# Antibody Fv edits against a Planctomycetota response regulatory domain-containing protein

Target (residues cited without a prefix): MSMKIMIVDPDWYFLSQARGILEDCGHQVAQQSDPAEAMERAAQWRPDVILANVELPEVSDGELLGQFAAIRPRPAILLVSALDRFDKAWHAWQRGGDEVLFKPILHPSELHVAIRVARENALCPEKRPAADRFPLAISA

Starting Fv (heavy chain H: and light chain L:, each numbered sequentially): VH: EVQLLESGGGLVQPGGSLRLSCAASGFTFSKYIMTWVRQAPGKGLEWVSSIQPGDSKTYYADSVKGRFTISRDNSKNTLYLQMNSLRAEDTAVYYCAKEPGYIGGTYTDGLWGRGTLVTVSS VL: DIQMTQSPSSLSASVGDRVTITCRASQSISLQLNWYQQKPGKAPKLLIYAASSLQSGVPSRFSGSGSGTDFTLTISSLQPEDFATYYCQQYFRVPLTFGQGTKLEIK

Here is the predicted structure of the unmutated complex.
Amino acid sequence: MSMKIMIVDPDWYFLSQARGILEDCGHQVAQQSDPAEAMERAAQWRPDVILANVELPEVSDGELLGQFAAIRPRPAILLVSALDRFDKAWHAWQRGGDEVLFKPILHPSELHVAIRVARENALCPEKRPAADRFPLAISA
Amino acid sequence: EVQLLESGGGLVQPGGSLRLSCAASGFTFSKYIMTWVRQAPGKGLEWVSSIQPGDSKTYYADSVKGRFTISRDNSKNTLYLQMNSLRAEDTAVYYCAKEPGYIGGTYTDGLWGRGTLVTVSS
Amino acid sequence: DIQMTQSPSSLSASVGDRVTITCRASQSISLQLNWYQQKPGKAPKLLIYAASSLQSGVPSRFSGSGSGTDFTLTISSLQPEDFATYYCQQYFRVPLTFGQGTKLEIK
Repeated sequence: MSMKIMIVDPDWYFLSQARGILEDCGHQVAQQSDPAEAMERAAQWRPDVILANVELPEVSDGELLGQFAAIRPRPAILLVSALDRFDKAWHAWQRGGDEVLFKPILHPSELHVAIRVARENALCPEKRPAADRFPLAISA
Repeated sequence: EVQLLESGGGLVQPGGSLRLSCAASGFTFSKYIMTWVRQAPGKGLEWVSSIQPGDSKTYYADSVKGRFTISRDNSKNTLYLQMNSLRAEDTAVYYCAKEPGYIGGTYTDGLWGRGTLVTVSS
Repeated sequence: DIQMTQSPSSLSASVGDRVTITCRASQSISLQLNWYQQKPGKAPKLLIYAASSLQSGVPSRFSGSGSGTDFTLTISSLQPEDFATYYCQQYFRVPLTFGQGTKLEIK
């Protein structure tokens, strides 16, 4: 099914890759390189899924994620992180993320699976496996 | 085999115009970010402009905004840079670049063309 | 704008030496850093993207490391063909910015 997917990430290489993968499957993609405008556009466009880069301060401090989670219907929130930034992904996840995707995408199925998991977790938060993905900080 | 070939450089007077072209081959041109980078003689690299695939959103360095226009023609596999109101400080070798990326799970390297010299002098 | 500062600006080394070039961003750029090699009279060549990922055909003596604001390019055993100017470049935010370059010369 066609979905509306918003990407809040200034990373051009990731945007090119993710946009290509998603549009090839018939999804509509909007890019928001500037997080300051992202909430207003999300509220109007009503995306089904939001990809949000945890390296952006507005994402990692959780303020923007809380605003996204307040949109009705609630979008699924897929956190996007550099592979070695577990601390930022964990921090953002505690504040509203539904799943995490680590860059780079090596296979298109990684993106599709991450989106599906994020959507499932948004509906059923008790099934979130993110606790197993954040070593020491999570288990403590 | 990926190839990028710039053309359209030359000598122009201040205030003049030039149009640079970059002929691309060996990859799916329409799916990649394309970039112009310039290098003044004896100086470092300076990003000039980029254009995204799909909606073709464009970005410009402040030094060229309002004077330069990046565009692409996917049917001809060609990237363009229209340069207006040229100044002496625009004198540089202009490089066309394909950004690296993943298409369908396959990684492709970034690549730069050989460059074309633009000289702005009275 | 994100300023990229390379150190050193120039470097002399002998064949076989281990060479380290650093690049510092004025604010965090995550892993969104490229390293380029440029030989005299030639176009730049992308060596490393995403801070540590080698392009095809780049010798394994080249490596990149770092995240956030501090990044390092290392050549583990310098070869004669490694004479070049090396640039780092961030792609985290527009405008994209390069470091000023590090010229590597043989003693």

All structures and binding outcomes here are computed predictions, with no affinity measurement behind them.

## CDR-H1 and CDR-L3

The first design carries H:Y32I, replacing a CDR-H1 tyrosine that only grazes the target's Ser16. The edit is predicted to enhance affinity, and this design becomes the parent, the baseline for later edits. H:Ile32 has no consistent contact with the target, but the backbone of H:Tyr102 gains a hydrogen bond to Ser16. The benefit is probably indirect, with the smaller side chain letting CDR-H3 settle against the target helix.

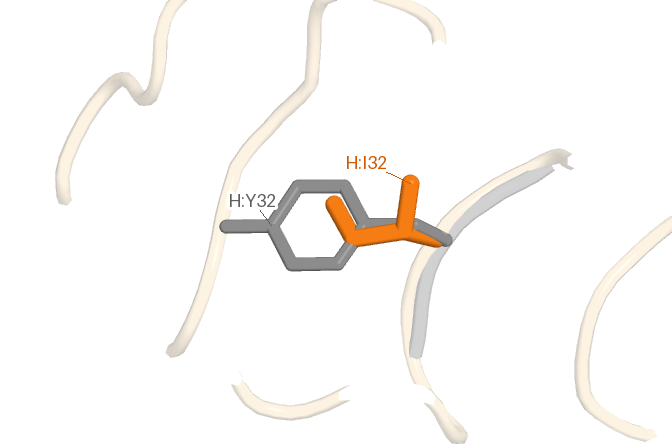
H:Y32I, with no target residue near enough to draw; close-ups show old side chains in gray, new ones in orange and target residues in blue. Each close-up shows one of several predicted models, with close polar atoms joined by dashes; the text goes by what most predictions agree on, which may be fewer bonds.

L:V94I enlarges a CDR-L3 valine in light contact with Trp12. When it is modeled, the complex is destabilized, and the edit is dropped. The isoleucine sits more fully against Trp12, but L:Ser30 loses its hydrogen bond to Glu55. The added bulk may nudge the light chain out of register.

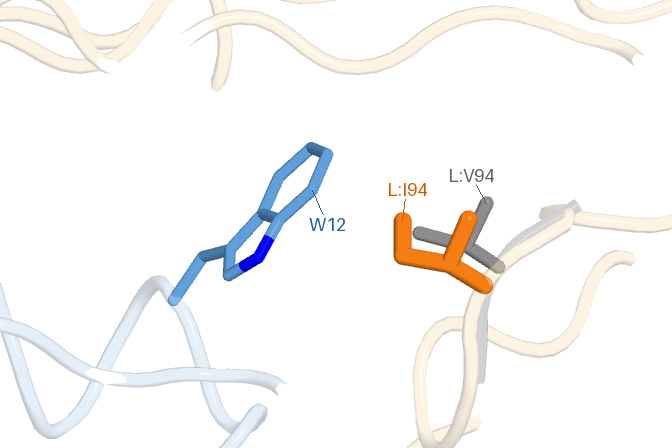
L:V94I beside target Trp12.

L:R93K alters the neighboring arginine, which forms a salt bridge with Glu58. For this binder, the edit is expected to hinder binding severely, and it is not kept. No reliable binding geometry emerges. Lysine preserves the charge, so arginine's reach or its broad hydrogen-bonding group may be what matters.

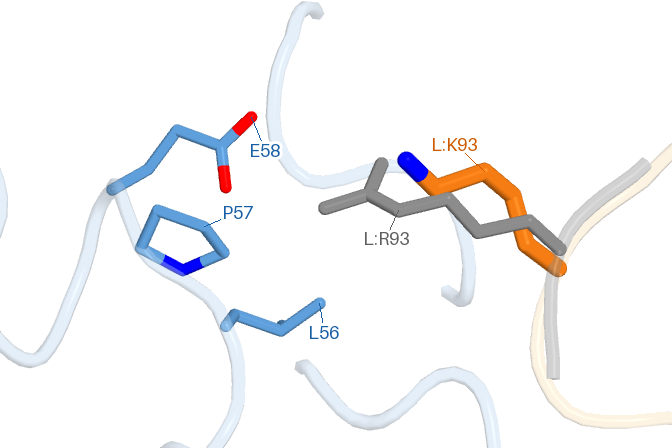
L:R93K on the parent's pose, with target Leu56, Pro57 and Glu58.

## CDR-H2, CDR-H3 and the light-chain polar contacts

H:K57D reverses the charge of a CDR-H2 lysine paired with Glu37. It tends to worsen predicted binding, so the parent stays. The aspartate merely brushes Gln31. H:Ile33 and L:Val94 gain contact with Ser16 and Trp12, respectively, but hydrogen bonds to Gln31, Ser16 and Glu55 disappear elsewhere. An acid facing Glu37 plausibly unsettles this edge of the interface.

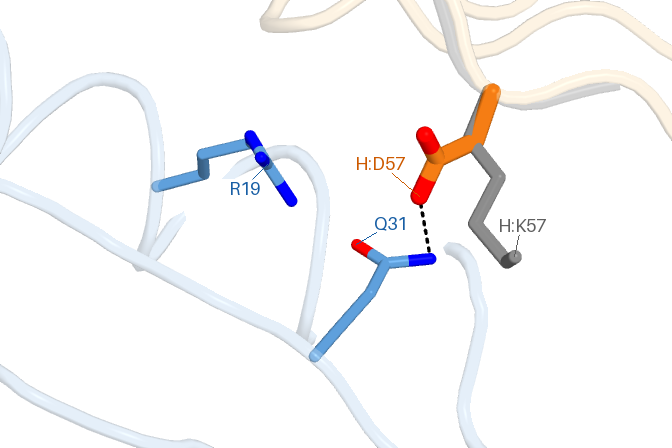
H:K57D with target Arg19 and Gln31.

The next design combines H:Y102P and L:Q32S. In the parent, H:Tyr102 in CDR-H3 lies against Gln17 and bonds to Ser16 through its backbone, while L:Gln32 in CDR-L1 touches Asp11 and hydrogen-bonds to the Pro10 backbone. The computed effect is unfavorable for binding, and neither edit is retained. The Fv repositions, with the proline against Gln17, Leu106 and His107 and the serine hardly reaching Asp11. Proline lacks a backbone NH and serine lacks glutamine's length, so either could be responsible.

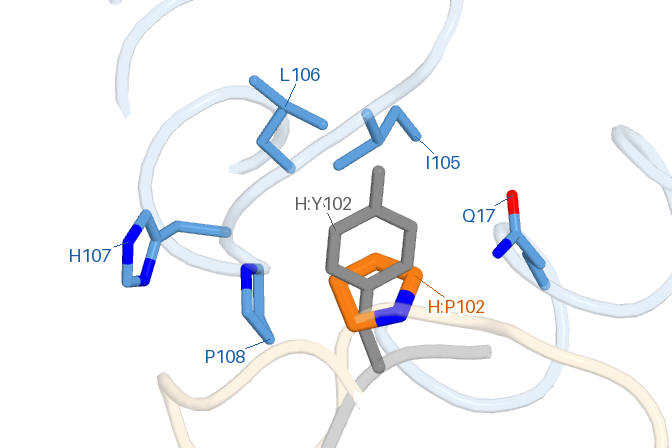
H:Y102P with target Gln17, Ile105, Leu106, His107 and Pro108.

L:S30R replaces a CDR-L1 serine that rests against Glu55 and hydrogen-bonds to it. The model indicates a greatly weakened interface, and the edit is discarded. The Fv can no longer be placed with confidence. Although arginine complements Glu55 in charge, it may be too large here, or be repelled by nearby Arg85.

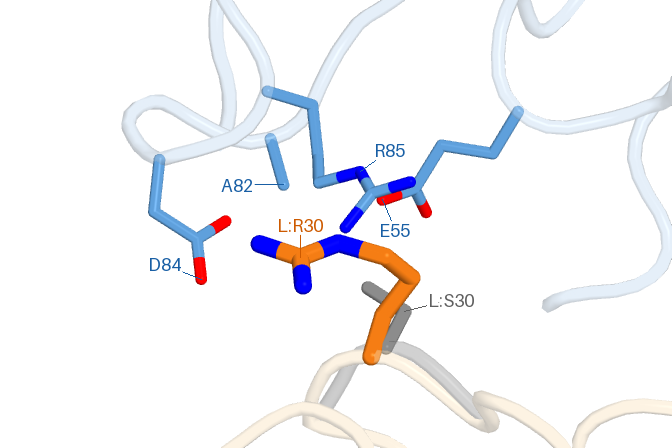
L:S30R on the parent's pose, with target Glu55, Ala82, Asp84 and Arg85.

H:K57D is next paired with L:L96P, changing both the lysine that bridges to Glu37 and a CDR-L3 leucine against Trp12. The pair is predicted to reduce affinity and is set aside. H:Asp57 hydrogen-bonds to Gln31, and L:Pro96 still contacts Trp12, now joined by H:Trp47. Other hydrogen bonds to Gln31, Ser33 and Ser16 are lost. Since H:K57D is unfavorable alone, the proline's own effect is unclear.

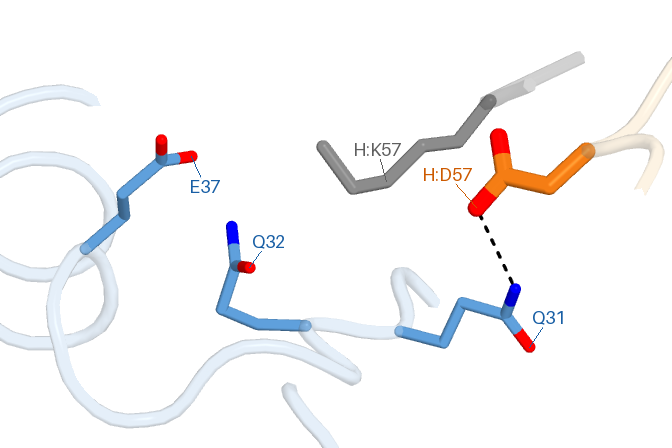
H:K57D with target Gln31, Gln32 and Glu37.

L:Q32L and L:R93W substitute hydrophobic side chains for the glutamine at Pro10 and Asp11 and the arginine at Glu58. When both are modeled, the complex is strongly destabilized, and the parent is unchanged. No dependable pose is found. Neither replacement can reproduce the original polar interaction, a likely cost on this acidic surface, although their effects cannot be separated.

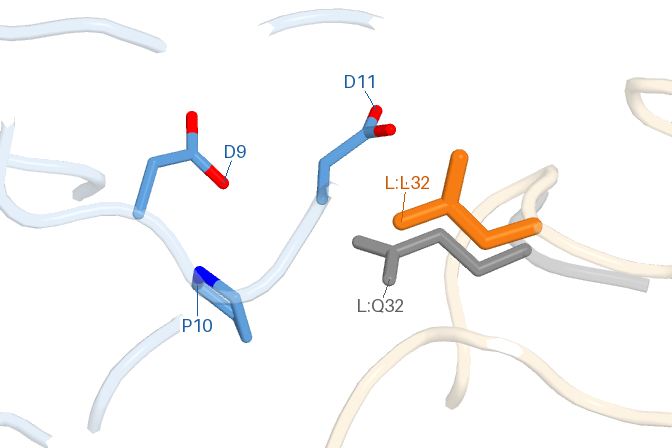
L:Q32L on the parent's pose, with target Asp9, Pro10 and Asp11.

## The surroundings of Trp12 and Tyr13

L:F92R replaces a CDR-L3 phenylalanine lying against Pro10 and Glu55. For this binder, the edit is predicted to be roughly binding-neutral, and it is not adopted. The Fv moves, and the arginine forms salt bridges with Asp11 and Glu55 and a main-chain hydrogen bond with Trp12. It also approaches the positively charged Lys103. That repulsion and the loss of aromatic packing may offset the gains.

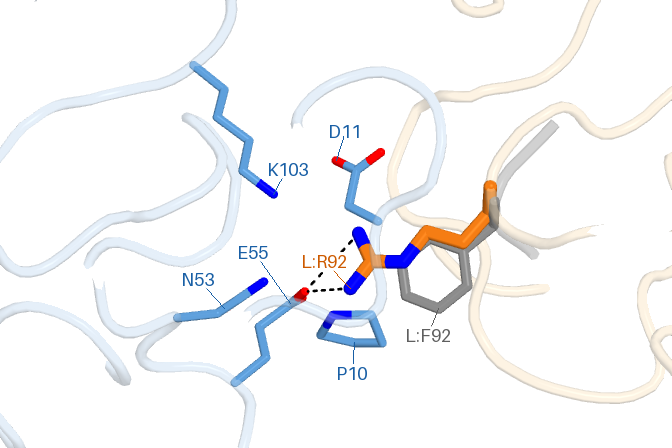
L:F92R with target Pro10, Asp11, Asn53, Glu55 and Lys103.

L:Y91L changes the adjacent tyrosine, which contacts Tyr13. It tends to improve modeled binding and enters the parent. The leucine keeps the Tyr13 contact and adds a backbone-to-backbone hydrogen bond with it. As the Fv reseats, H:Lys31 pairs with Asp24 and H:Ile33 meets Tyr13 and Ser16, while heavy-chain hydrogen bonds to Gln31, Ser33 and Tyr13 are lost. Those same heavy-chain changes accompany L:F92R, so the advantage more likely comes from the smaller side chain allowing a close fit to Tyr13.

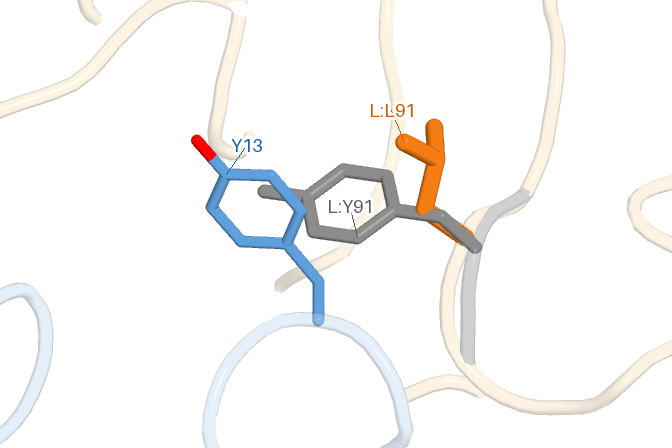
L:Y91L beside target Tyr13.

H:S50A and L:S28N alter a CDR-H2 serine against Trp12 and a CDR-L1 serine at the fringe of Glu55. The computed effect is about neutral for binding, and neither is carried forward. Both new residues keep the old contacts. H:Pro53 gains contact with Ser16 and Gly20, and H:Glu99 with Tyr13, without evident benefit. The H:Ser50 hydroxyl appears dispensable, unless the edits cancel.

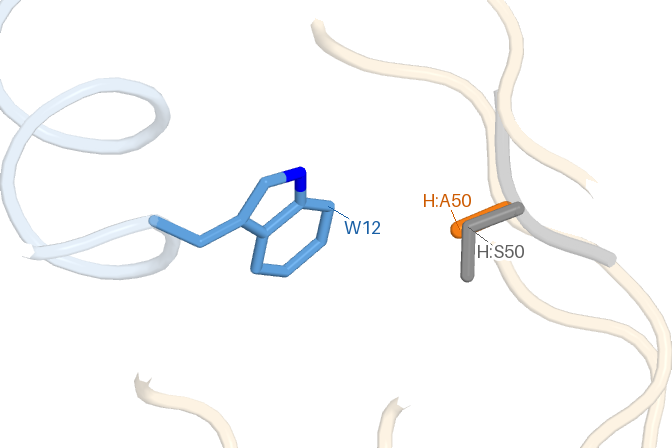
H:S50A beside target Trp12.

H:Y59R replaces a CDR-H2 tyrosine that lies against Trp12. The model indicates a weaker interface, so the edit is rejected. The arginine leaves Trp12 and makes only a glancing contact with Asp34. The Fv shifts, separating H:Ile33 from Tyr13 and H:Gln52 from Ser16. Giving up the Trp12 contact probably loosens the heavy chain's hold on this helix.

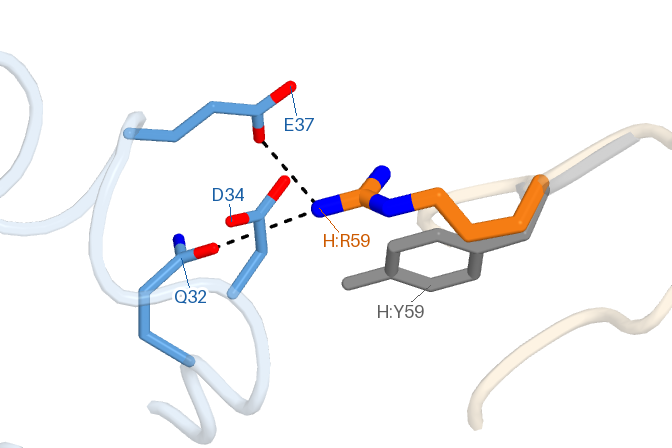
H:Y59R with target Gln32, Asp34 and Glu37.

## The Leu106 loop and the Arg19 side of the helix

H:Y102S is combined with L:S53R. In the current parent, H:Tyr102 lies along Leu106, His107 and Pro108 and hydrogen-bonds to the Leu106 backbone, while L:Ser53 in CDR-L2 has no lasting target contact. The pair is predicted to enhance affinity, and both edits join the parent. H:Ser102 only skims Pro108, L:Arg53 takes over contact with Leu106, and H:Ile103 reaches Gly20 and Ile21. Removing the ring may make room for both neighbors, but neither edit can be credited alone.

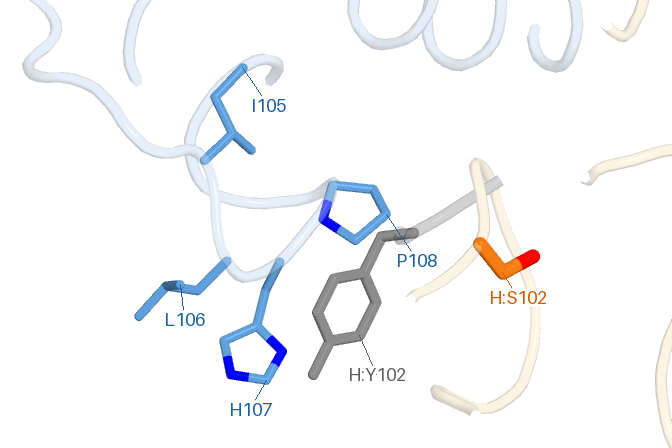
H:Y102S with target Ile105, Leu106, His107 and Pro108.

H:S102D puts an acid in place of that serine at the edge of Pro108. When it is modeled, the complex is strongly destabilized, and the serine stays. The aspartate finds no consistent partner, and the contacts do not explain so large a loss. One possibility is the cost of partly burying an unpaired charge.

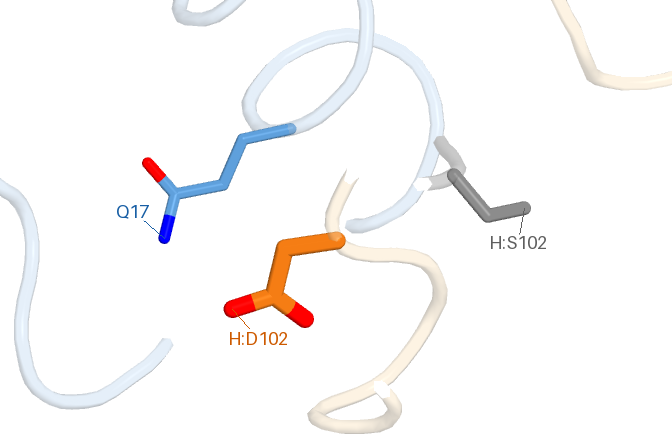
H:S102D with target Gln17.

H:K57R and H:Y59N change the lysine, now near the similarly charged Arg19, and the tyrosine against Trp12. For this binder, the pair is expected to help binding, and both edits are kept. H:Arg57 remains near Arg19 but now lies against it and forms a salt bridge with Glu23. H:Asn59 hydrogen-bonds to Trp12. The salt bridge and the continued hold on Trp12 could each contribute, and they were not tested separately.

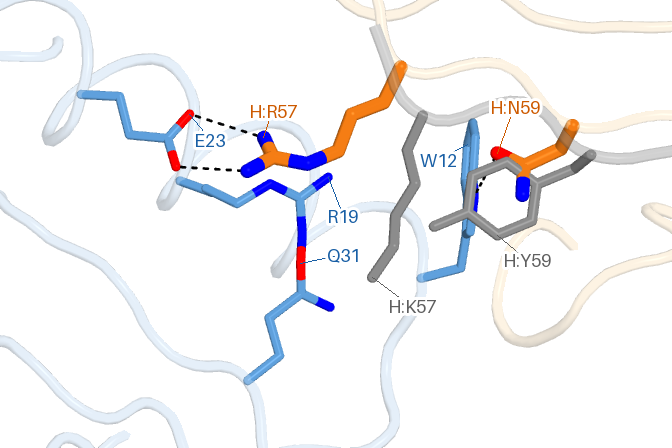
H:K57R and H:Y59N with target Trp12, Arg19, Glu23 and Gln31.

## The resulting interface

The best design carries H:Y32I, H:K57R, H:Y59N, H:Y102S, L:S53R and L:Y91L. It is predicted to bind far better than the starting Fv, with a confidently modeled interface.

Final Fv: VH: EVQLLESGGGLVQPGGSLRLSCAASGFTFSKIIMTWVRQAPGKGLEWVSSIQPGDSRTNYADSVKGRFTISRDNSKNTLYLQMNSLRAEDTAVYYCAKEPGSIGGTYTDGLWGRGTLVTVSS VL: DIQMTQSPSSLSASVGDRVTITCRASQSISLQLNWYQQKPGKAPKLLIYAASRLQSGVPSRFSGSGSGTDFTLTISSLQPEDFATYYCQQLFRVPLTFGQGTKLEIK

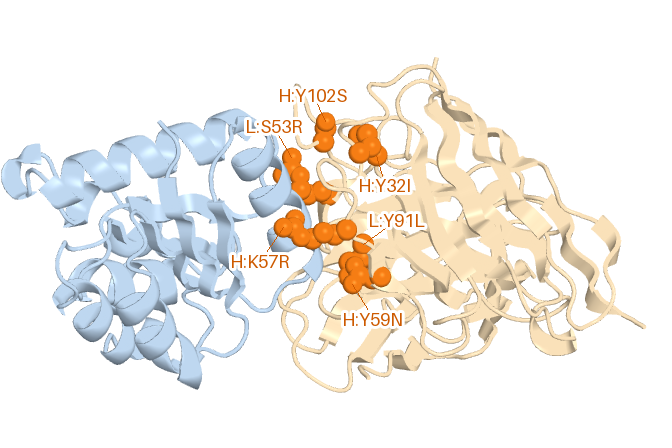
The final complex, with the target in pale blue, the binder in pale orange and side chains that differ from the start as orange spheres.

The predictions favor an interface centered on the target's Trp12 and Tyr13. Compact hydrophobic side chains suit this center, with H:Ile33 and L:Leu91 against Tyr13 and L:Val94 and L:Leu96 against Trp12. L:Leu91, L:Phe92 and H:Pro100 add backbone hydrogen bonds. A small residue at H:50 and a neutral one at H:59 that stays on Trp12 complete the site.

Around it, the favored design meets acidic residues with polar or basic partners: L:Gln32 at Asp11, L:Ser30 at Glu55, H:Lys31 at Asp24 and H:Arg57 at Glu23. H:Ile103 covers Gly20 and Ile21, while L:Arg53, introduced together with a small neutral residue at H:102, covers Pro104 and Leu106. Isoleucine is preferred to tyrosine at H:32, apparently for indirect reasons.

The predictions disfavor aspartate at H:57 or H:102, arginine at L:30 or H:59, and extra bulk at L:94. They also favor leaving L:Gln32 and L:Arg93 in place, since every design that changes either fares worse, even with the conservative L:R93K.